Client: The target is the antibiotic biosynthesis monooxygenase from Exiguobacterium: MFYGLWTKFTTQPGEGHRLVEVLLEAATSLQDVSDCEQYIVSTTEEADTVMVREIWTDQAAHAASLQLPATRQLIEQARPILLKVERLLEDQPHGGKGLA

The starting design is a 91-residue minibinder: LDPEIRKIFRVAKRAMKDNGGEAEPDIVVIVLGNNIRVLVPYMKNGKKLYAILKLRKEGDKHFVMEKLADLEQDEAFERFDDILRAFLAPQ

Predicted starting complex, target first:
Amino acid sequence: MFYGLWTKFTTQPGEGHRLVEVLLEAATSLQDVSDCEQYIVSTTEEADTVMVREIWTDQAAHAASLQLPATRQLIEQARPILLKVERLLEDQPHGGKGLA
Amino acid sequence: LDPEIRKIFRVAKRAMKDNGGEAEPDIVVIVLGNNIRVLVPYMKNGKKLYAILKLRKEGDKHFVMEKLADLEQDEAFERFDDILRAFLAPQ
Repeated sequence: MFYGLWTKFTTQPGEGHRLVEVLLEAATSLQDVSDCEQYIVSTTEEADTVMVREIWTDQAAHAASLQLPATRQLIEQARPILLKVERLLEDQPHGGKGLA
Repeated sequence: LDPEIRKIFRVAKRAMKDNGGEAEPDIVVIVLGNNIRVLVPYMKNGKKLYAILKLRKEGDKHFVMEKLADLEQDEAFERFDDILRAFLAPQ
């Protein structure tokens, strides 16, 4: 069963684009991680808000990713510009276009 | 500024004042439903220190459940980064 999640990040004023850069570096580090099916960084109409959609092969694969050096680097770079972090939703993707 | 964040900032500022300090503006909040973790930089006797708070939201009020105060920066960041990592983990 695929494991999906949606995370909303709110940054300090004017730091939204910086967080996008940080998250895209994390996404790049996942290019060779086959257990990560999707890692998508989006902005919204709300200023200084960044959304991340993730889909993993299972929940354990996602949990293991949090120990990767790239994830530690992401957290260290994000902390000084973060204001709020929310887990909006966890879901169970059943498949779809772009997802086997 | 999000009204909920403003309420959390007021609670954090009050908690630092009660601890003999004055909160700095670069407060970080992690929200998981009614469970909230807050990293609060503050000045106390001319020294920049940090506190990590655990708040619980009940209705529209926020209660300080735990306070770990007077932390130096390295320890505060290490502890808070561990909390953020645990927050991002499944459970």

How do they meet?

Consultant: The binder's first strand pairs with a target strand through backbone hydrogen bonds to L83 and V85, while binder D2 and E4 form salt bridges with target K84. The binder's second helix lies against target L66, I75, R79, V85 and R87. Every structure and outcome here comes from computation rather than experiment. Each candidate is compared with the template, the best design so far.

Client: Take L39->W + R85->W. Binder L39, on the second strand, grazes target R79. R85, on the second helix, rests against target L66 and I75, near the like-charged R72.

Consultant: The pair is predicted to be deleterious. W39 leans on target R79, and W85 covers L66, Q67, T71 and I75, but binder D81 and P90 each lose some packing. The large rings may displace neighbours, though neither can be blamed alone.

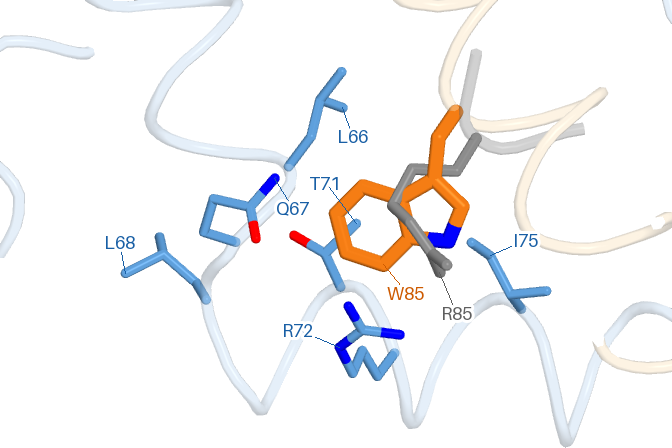
R85->W beside target L66, Q67, T71 and I75, with the old side chain gray, the new one orange and target residues blue. The close-ups each come from a single predicted structure, whose polar contacts are dashed; the text follows the consensus of the predictions, so the two can differ.

Client: What about D81->W? This second-helix aspartate touches target I75 and forms a salt bridge with R79.

Consultant: Predicted binding is weaker. W81 lies against target L66, T71 and I75 and leaves R79. Losing that charge pair probably matters, even though binder E78 gains one with target R72.

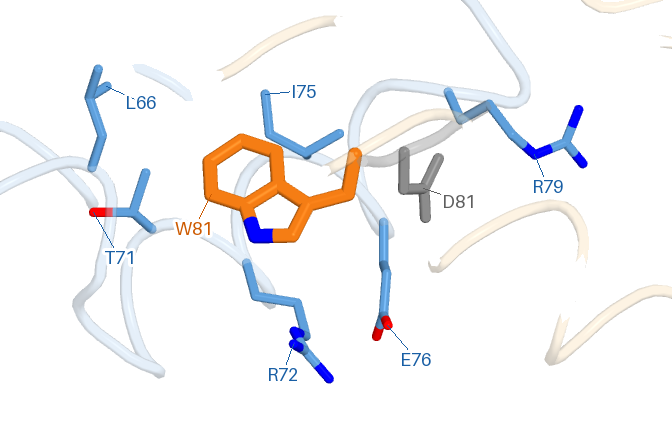
D81->W among target L66, T71, I75 and R79.

Client: And V28->A + F77->Y? V28, on the first strand, contacts target L82, and F77, on the second helix, lies against target R79.

Consultant: This candidate is predicted to be neutral, so the template stays. A28 only brushes target L82 and L83, while Y77 keeps a ring against R79. The valine's full bulk seems dispensable here.

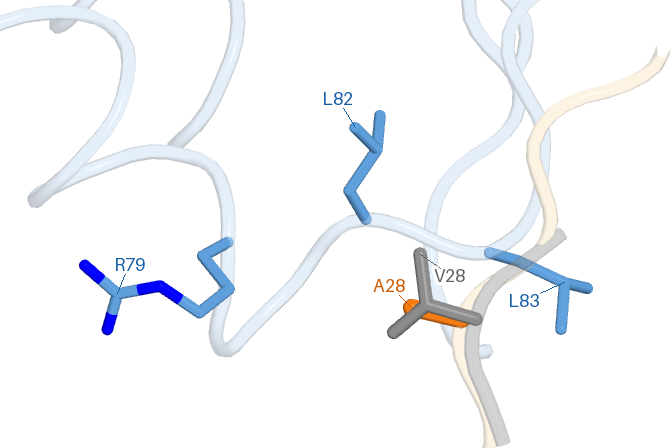
V28->A near target R79, L82 and L83.

Client: How does L84->F + F87->H fare? Both sit on the second helix, L84 against target I75 and V85, and F87 against target V85, E86 and R87.

Consultant: It comes out level in the prediction and is not kept. F84 additionally reaches target L82, while H87 retains a backbone hydrogen bond to target R87 but loses the phenyl ring's packing. A gain and a loss may be cancelling.

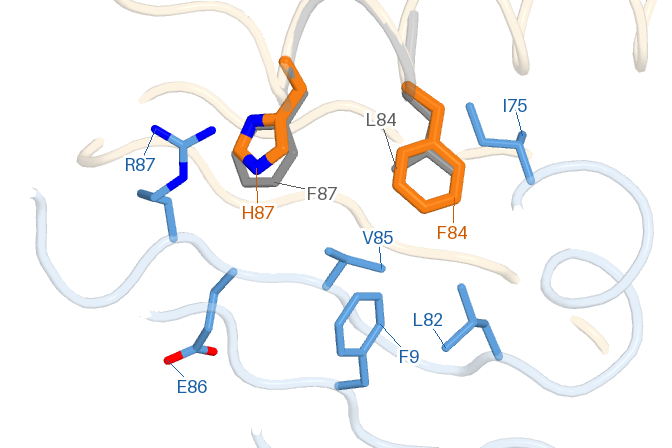
L84->F + F87->H with target I75, L82, V85, E86 and R87.

Client: Consider V31->K + D81->R. First-strand V31 touches target K84 and pairs with the backbone of V85, while binder D81 bridges to target R79.

Consultant: It comes out far behind in the prediction, with no reliable bound arrangement from which to read contacts. Positive charges placed near target K84 and R79 plausibly cause repulsion, but the edits cannot be separated.

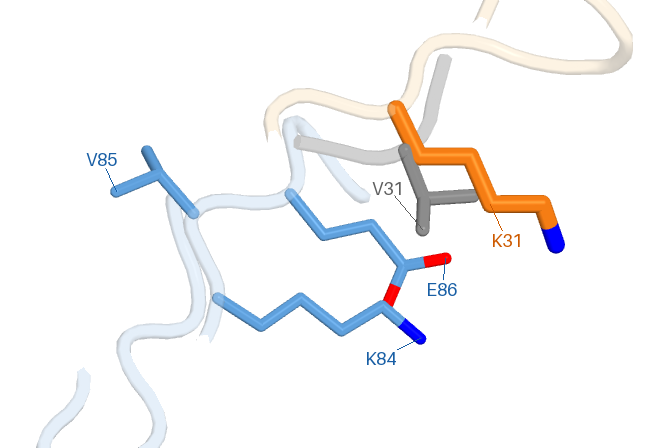
V31->K alongside target K84, V85 and E86.

Client: What of E4->Q + V29->I? E4, on the first helix, has a salt bridge with target K84, and first-strand V29 makes backbone hydrogen bonds with target L83 and V85.

Consultant: Predicted binding is stronger, and this becomes the template. Q4 hydrogen-bonds to target K84, and I29 keeps the strand pairing while also resting against that lysine. Binder I30, V31 and L88 gain contacts with target V85, E86 and I75, respectively. A snugger strand may explain the gain, which belongs to the pair.

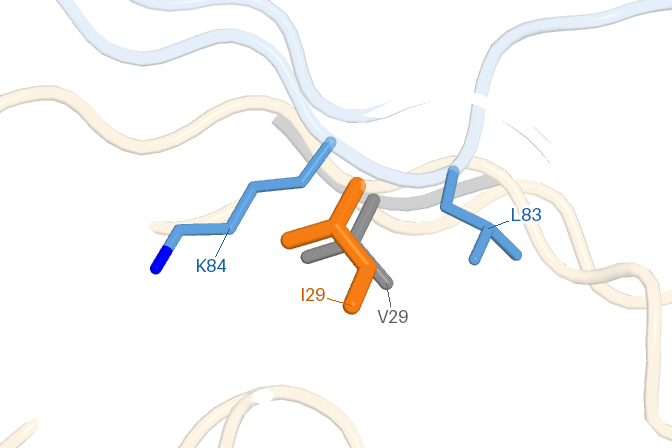
V29->I next to target L83 and K84.

Client: And D26->Y? That binder loop residue hardly reaches target Q12.

Consultant: The edit is predicted to be neutral. Y26 meets target Q12 and P80 and hydrogen-bonds to the backbone of R79. These extra contacts apparently add little, perhaps because they lie at the rim.

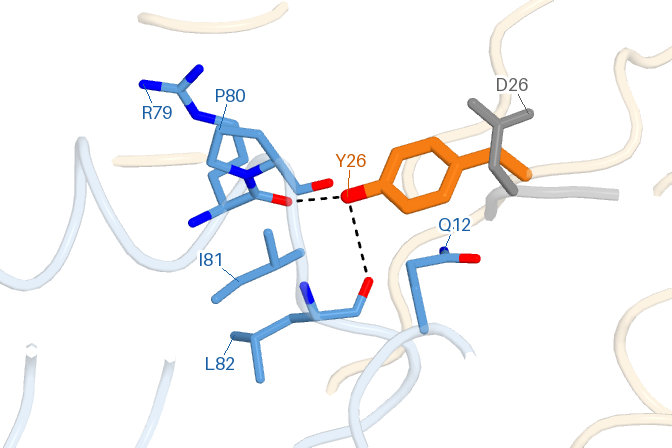
D26->Y near target Q12, R79 and P80.

Client: What happens with I30->F, where the first strand touches target V85?

Consultant: Predicted binding is about the same. F30 still meets target V85, but binder D81, R85 and F87 each shed a contact. The ring seems to be accommodated without adding anything.

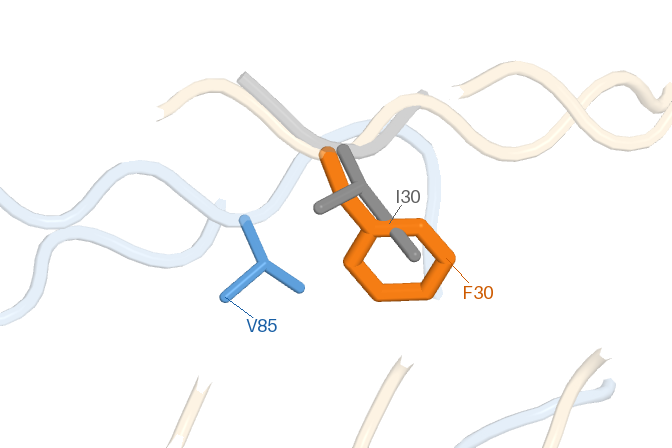
I30->F beside target V85.

Client: How about F77->Y alone, at the ring lying on target R79?

Consultant: It ties with the template in the prediction. Y77 makes the same contact, suggesting that either aromatic face suits the arginine and the hydroxyl contributes little.

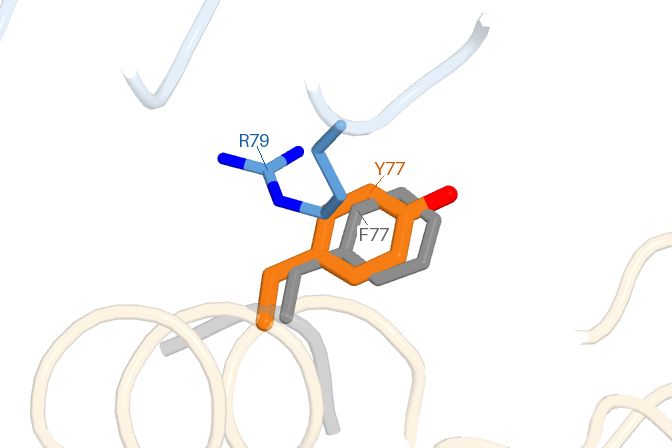
F77->Y beside target R79.

Client: Take P25->Y + V31->Y. Loop residue P25 grazes target L83, and V31 now touches target K84 and E86 as well as pairing with V85.

Consultant: Together they are predicted to be strongly deleterious. Y25 finds no stable partner. Y31 keeps the valine's contacts, but binder Q4 loses its hydrogen bond to target K84, and binder R85 and L88 leave target I75. Either bulk at 31 or loss of the rigid proline could shift the binder.

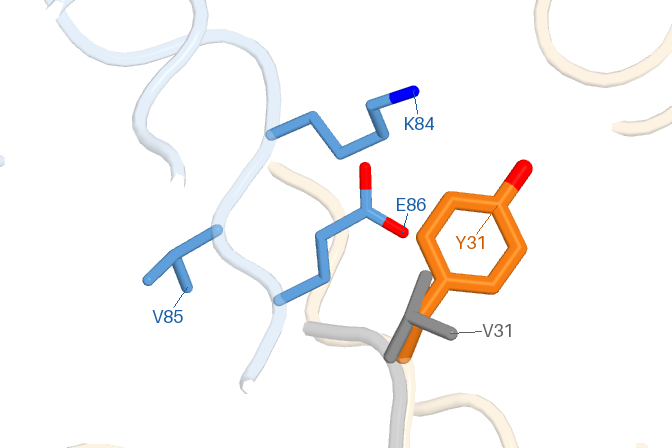
V31->Y with target K84, V85 and E86.

Client: And D2->W + F77->Q? D2, in the opening loop, pairs with the charge of target K84, while F77 rests on target R79.

Consultant: Predicted binding is much weaker. W2 gives up the salt bridge and only skims target T10 and T49, while Q77 still touches R79. The missing charge, the missing ring at 77, or both could be responsible.

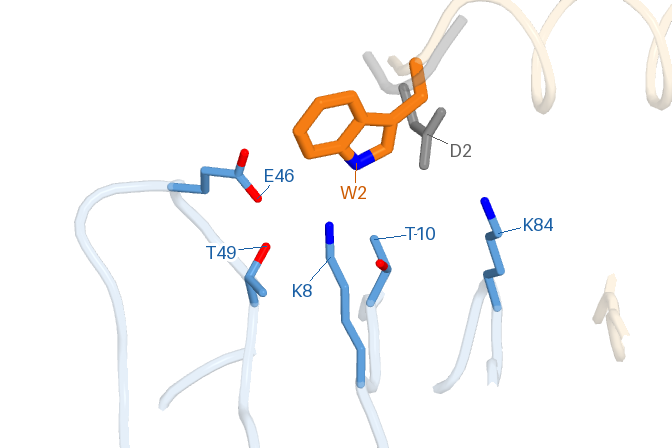
D2->W near target T10, T49 and K84.

Client: What does L39->P do? That leucine has only a glancing contact with target R79.

Consultant: The candidate falls far behind in the prediction. P39 has no lasting target contact, and binder I30, D81 and R85 all lose packing. Proline lacks a backbone amide hydrogen and fits poorly within a sheet, so it probably distorts the fold supporting the interface.

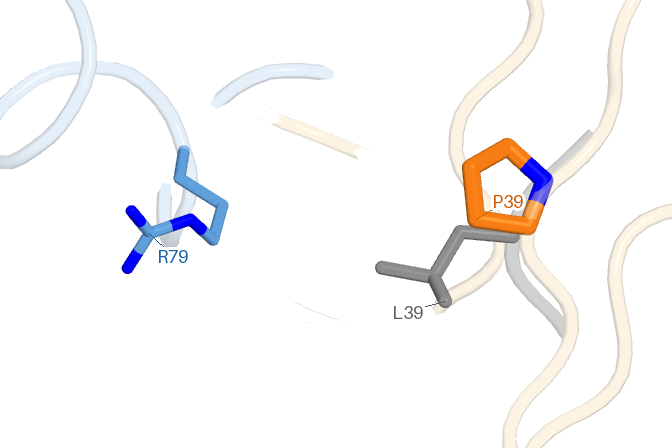
L39->P with target R79.

Client: Consider I29->Y + Q91->N. I29 pairs with target L83 and V85 and touches K84. Q91, at the binder's tail, contacts target E90.

Consultant: This is predicted to be strongly deleterious. Y29 keeps those contacts and adds packing against target L83, while N91 leaves E90 and just brushes target Q59. Binder I5, I30 and L88 each lose a contact, so the ring may crowd the interface, though the tail edit could contribute.

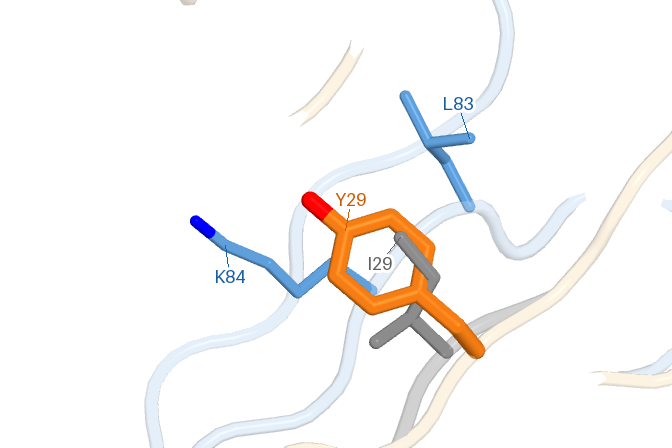
I29->Y next to target L83 and K84.

Client: What about L84->F alone? In this template, the leucine touches target I75.

Consultant: It comes out far ahead in the prediction and becomes the template. F84 spans target I75, L82 and V85, probably filling a hydrophobic hollow between the target's helix and strand. Binder L39 also settles against target R79. This suggests that F87->H masks the benefit in the earlier pair, although the templates differ.

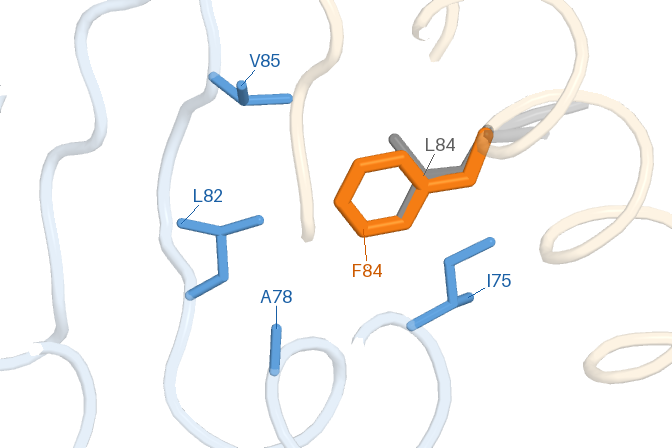
L84->F among target I75, A78, L82 and V85.

Client: And V28->I, at the strand residue against target L82?

Consultant: Predicted binding is weaker. I28 touches both target L82 and R79, but binder L39 loses its hold on that arginine, and binder R85 leaves target L66. The extra methyl group may compete for space that is already well filled.

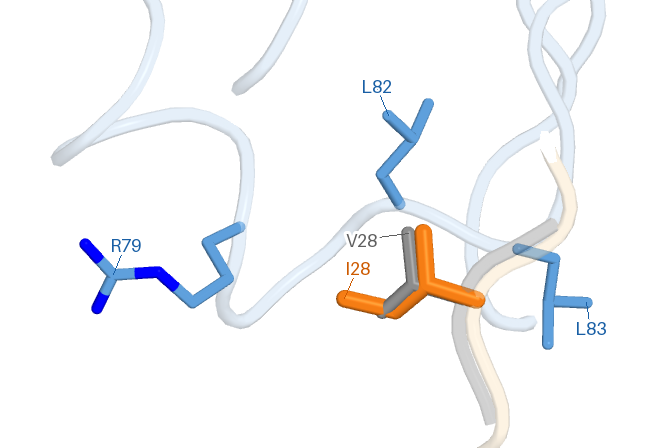
V28->I near target R79, L82 and L83.

Client: How does I30->L compare? The isoleucine lies against target V85.

Consultant: It is predicted to be neutral. L30 preserves that contact, while binder R85 trades its packing for a hydrogen bond to the backbone of target L66, and binder V28 leaves target L82. Position 30 appears to accept various hydrophobic shapes.

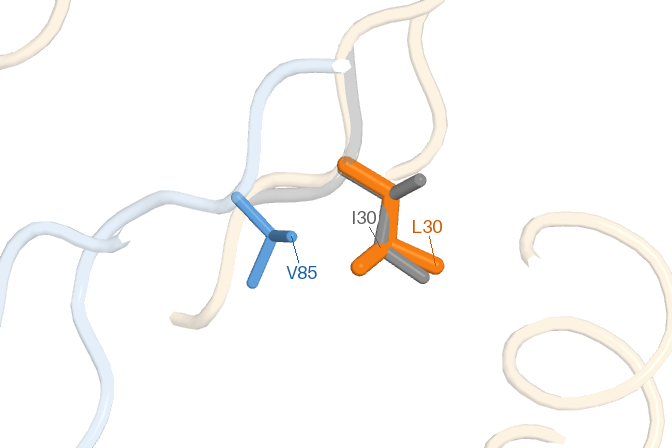
I30->L beside target V85.

Client: Take V28->E + L32->W. On the first strand, V28 touches target L82 and L32 touches target R87.

Consultant: The prediction puts this far behind. E28 swaps its nonpolar contact for a salt bridge with target R79, which binder L39 no longer touches, and W32 stays on target R87. Charge may be unwelcome beside the hydrophobic patch, but the tryptophan's share is unknown.

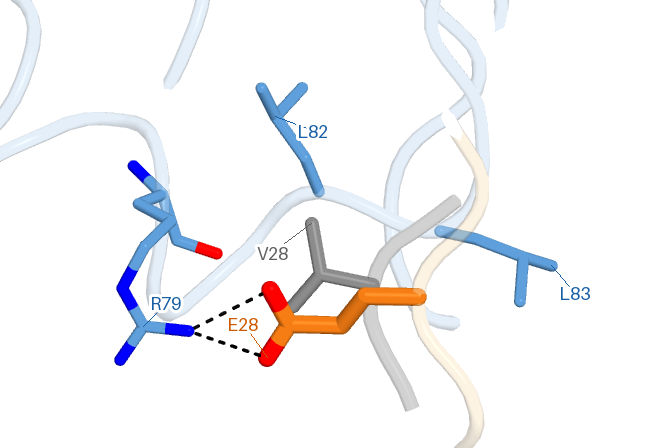
V28->E with target R79, L82 and L83.

Client: What of R85->I + P90->G? R85 lies against target L66 and I75, and P90, in the tail, against target Y3, Q59 and H62.

Consultant: The pair is predicted to be beneficial and is carried forward. I85 contacts target R72 and I75, binder D82 gains a salt bridge with that arginine, and G90 merely grazes target E90. Removing a positive charge near R72 may help, but neither edit is isolated, and the contacts do not explain why the proline's packing can be spared.

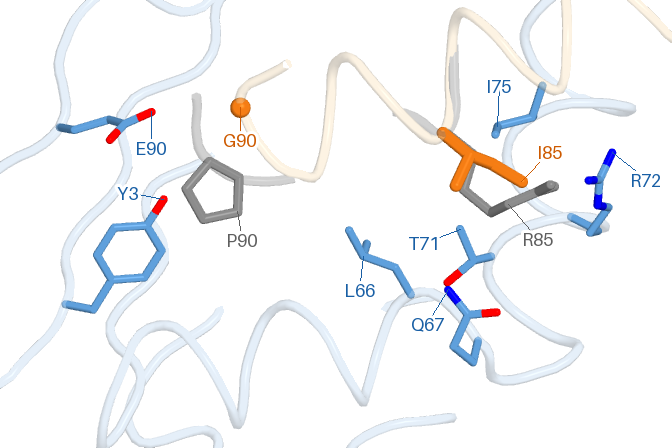
R85->I + P90->G with target Y3, L66, R72, I75 and E90.

Client: Which design is best overall?

Consultant: The one carrying E4->Q + V29->I + L84->F + R85->I + P90->G, which has a confidently modelled interface and predicted binding far stronger than the start: LDPQIRKIFRVAKRAMKDNGGEAEPDIVIIVLGNNIRVLVPYMKNGKKLYAILKLRKEGDKHFVMEKLADLEQDEAFERFDDIFIAFLAGQ

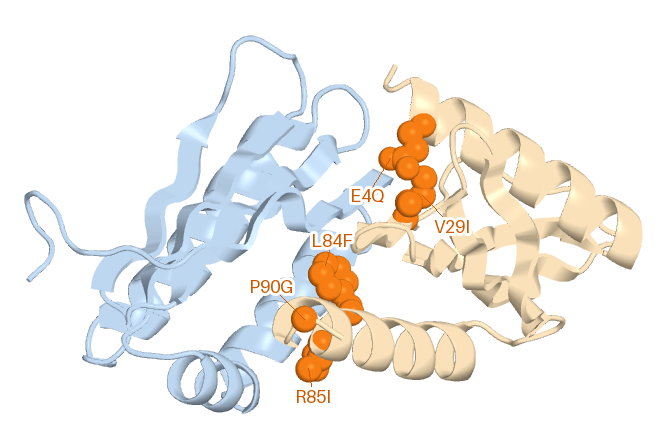
The whole final complex, with the target pale blue, the binder pale orange and side chains that differ from the start as orange spheres.

Client: So what does this target want from a binder?

Consultant: The predictions favor a strand that pairs with the backbone of target L83, V85 and R87 and carries modest hydrophobic side chains: a small one at binder 28, isoleucine at 29 and valine at 31, with more freedom at 30.

On the second helix, the clearest preference is phenylalanine at binder 84, reaching target I75, L82 and V85. The best design surrounds it with aromatic rings at 77 and 87 and aliphatic side chains at 85 and 88. It also gives the target's positive charges partners: binder D2 and Q4 for K84, binder D81 for R79, and binder D82 for R72.

The predictions argue against proline at binder 39, a larger residue at 28 and tryptophan in place of D81. Less certainly, because the evidence comes from paired edits, they disfavor tyrosine at 29 or 31, losing D2, and positive charges facing target K84 or R79. An added contact seems worthwhile only when the surrounding interface can accommodate it.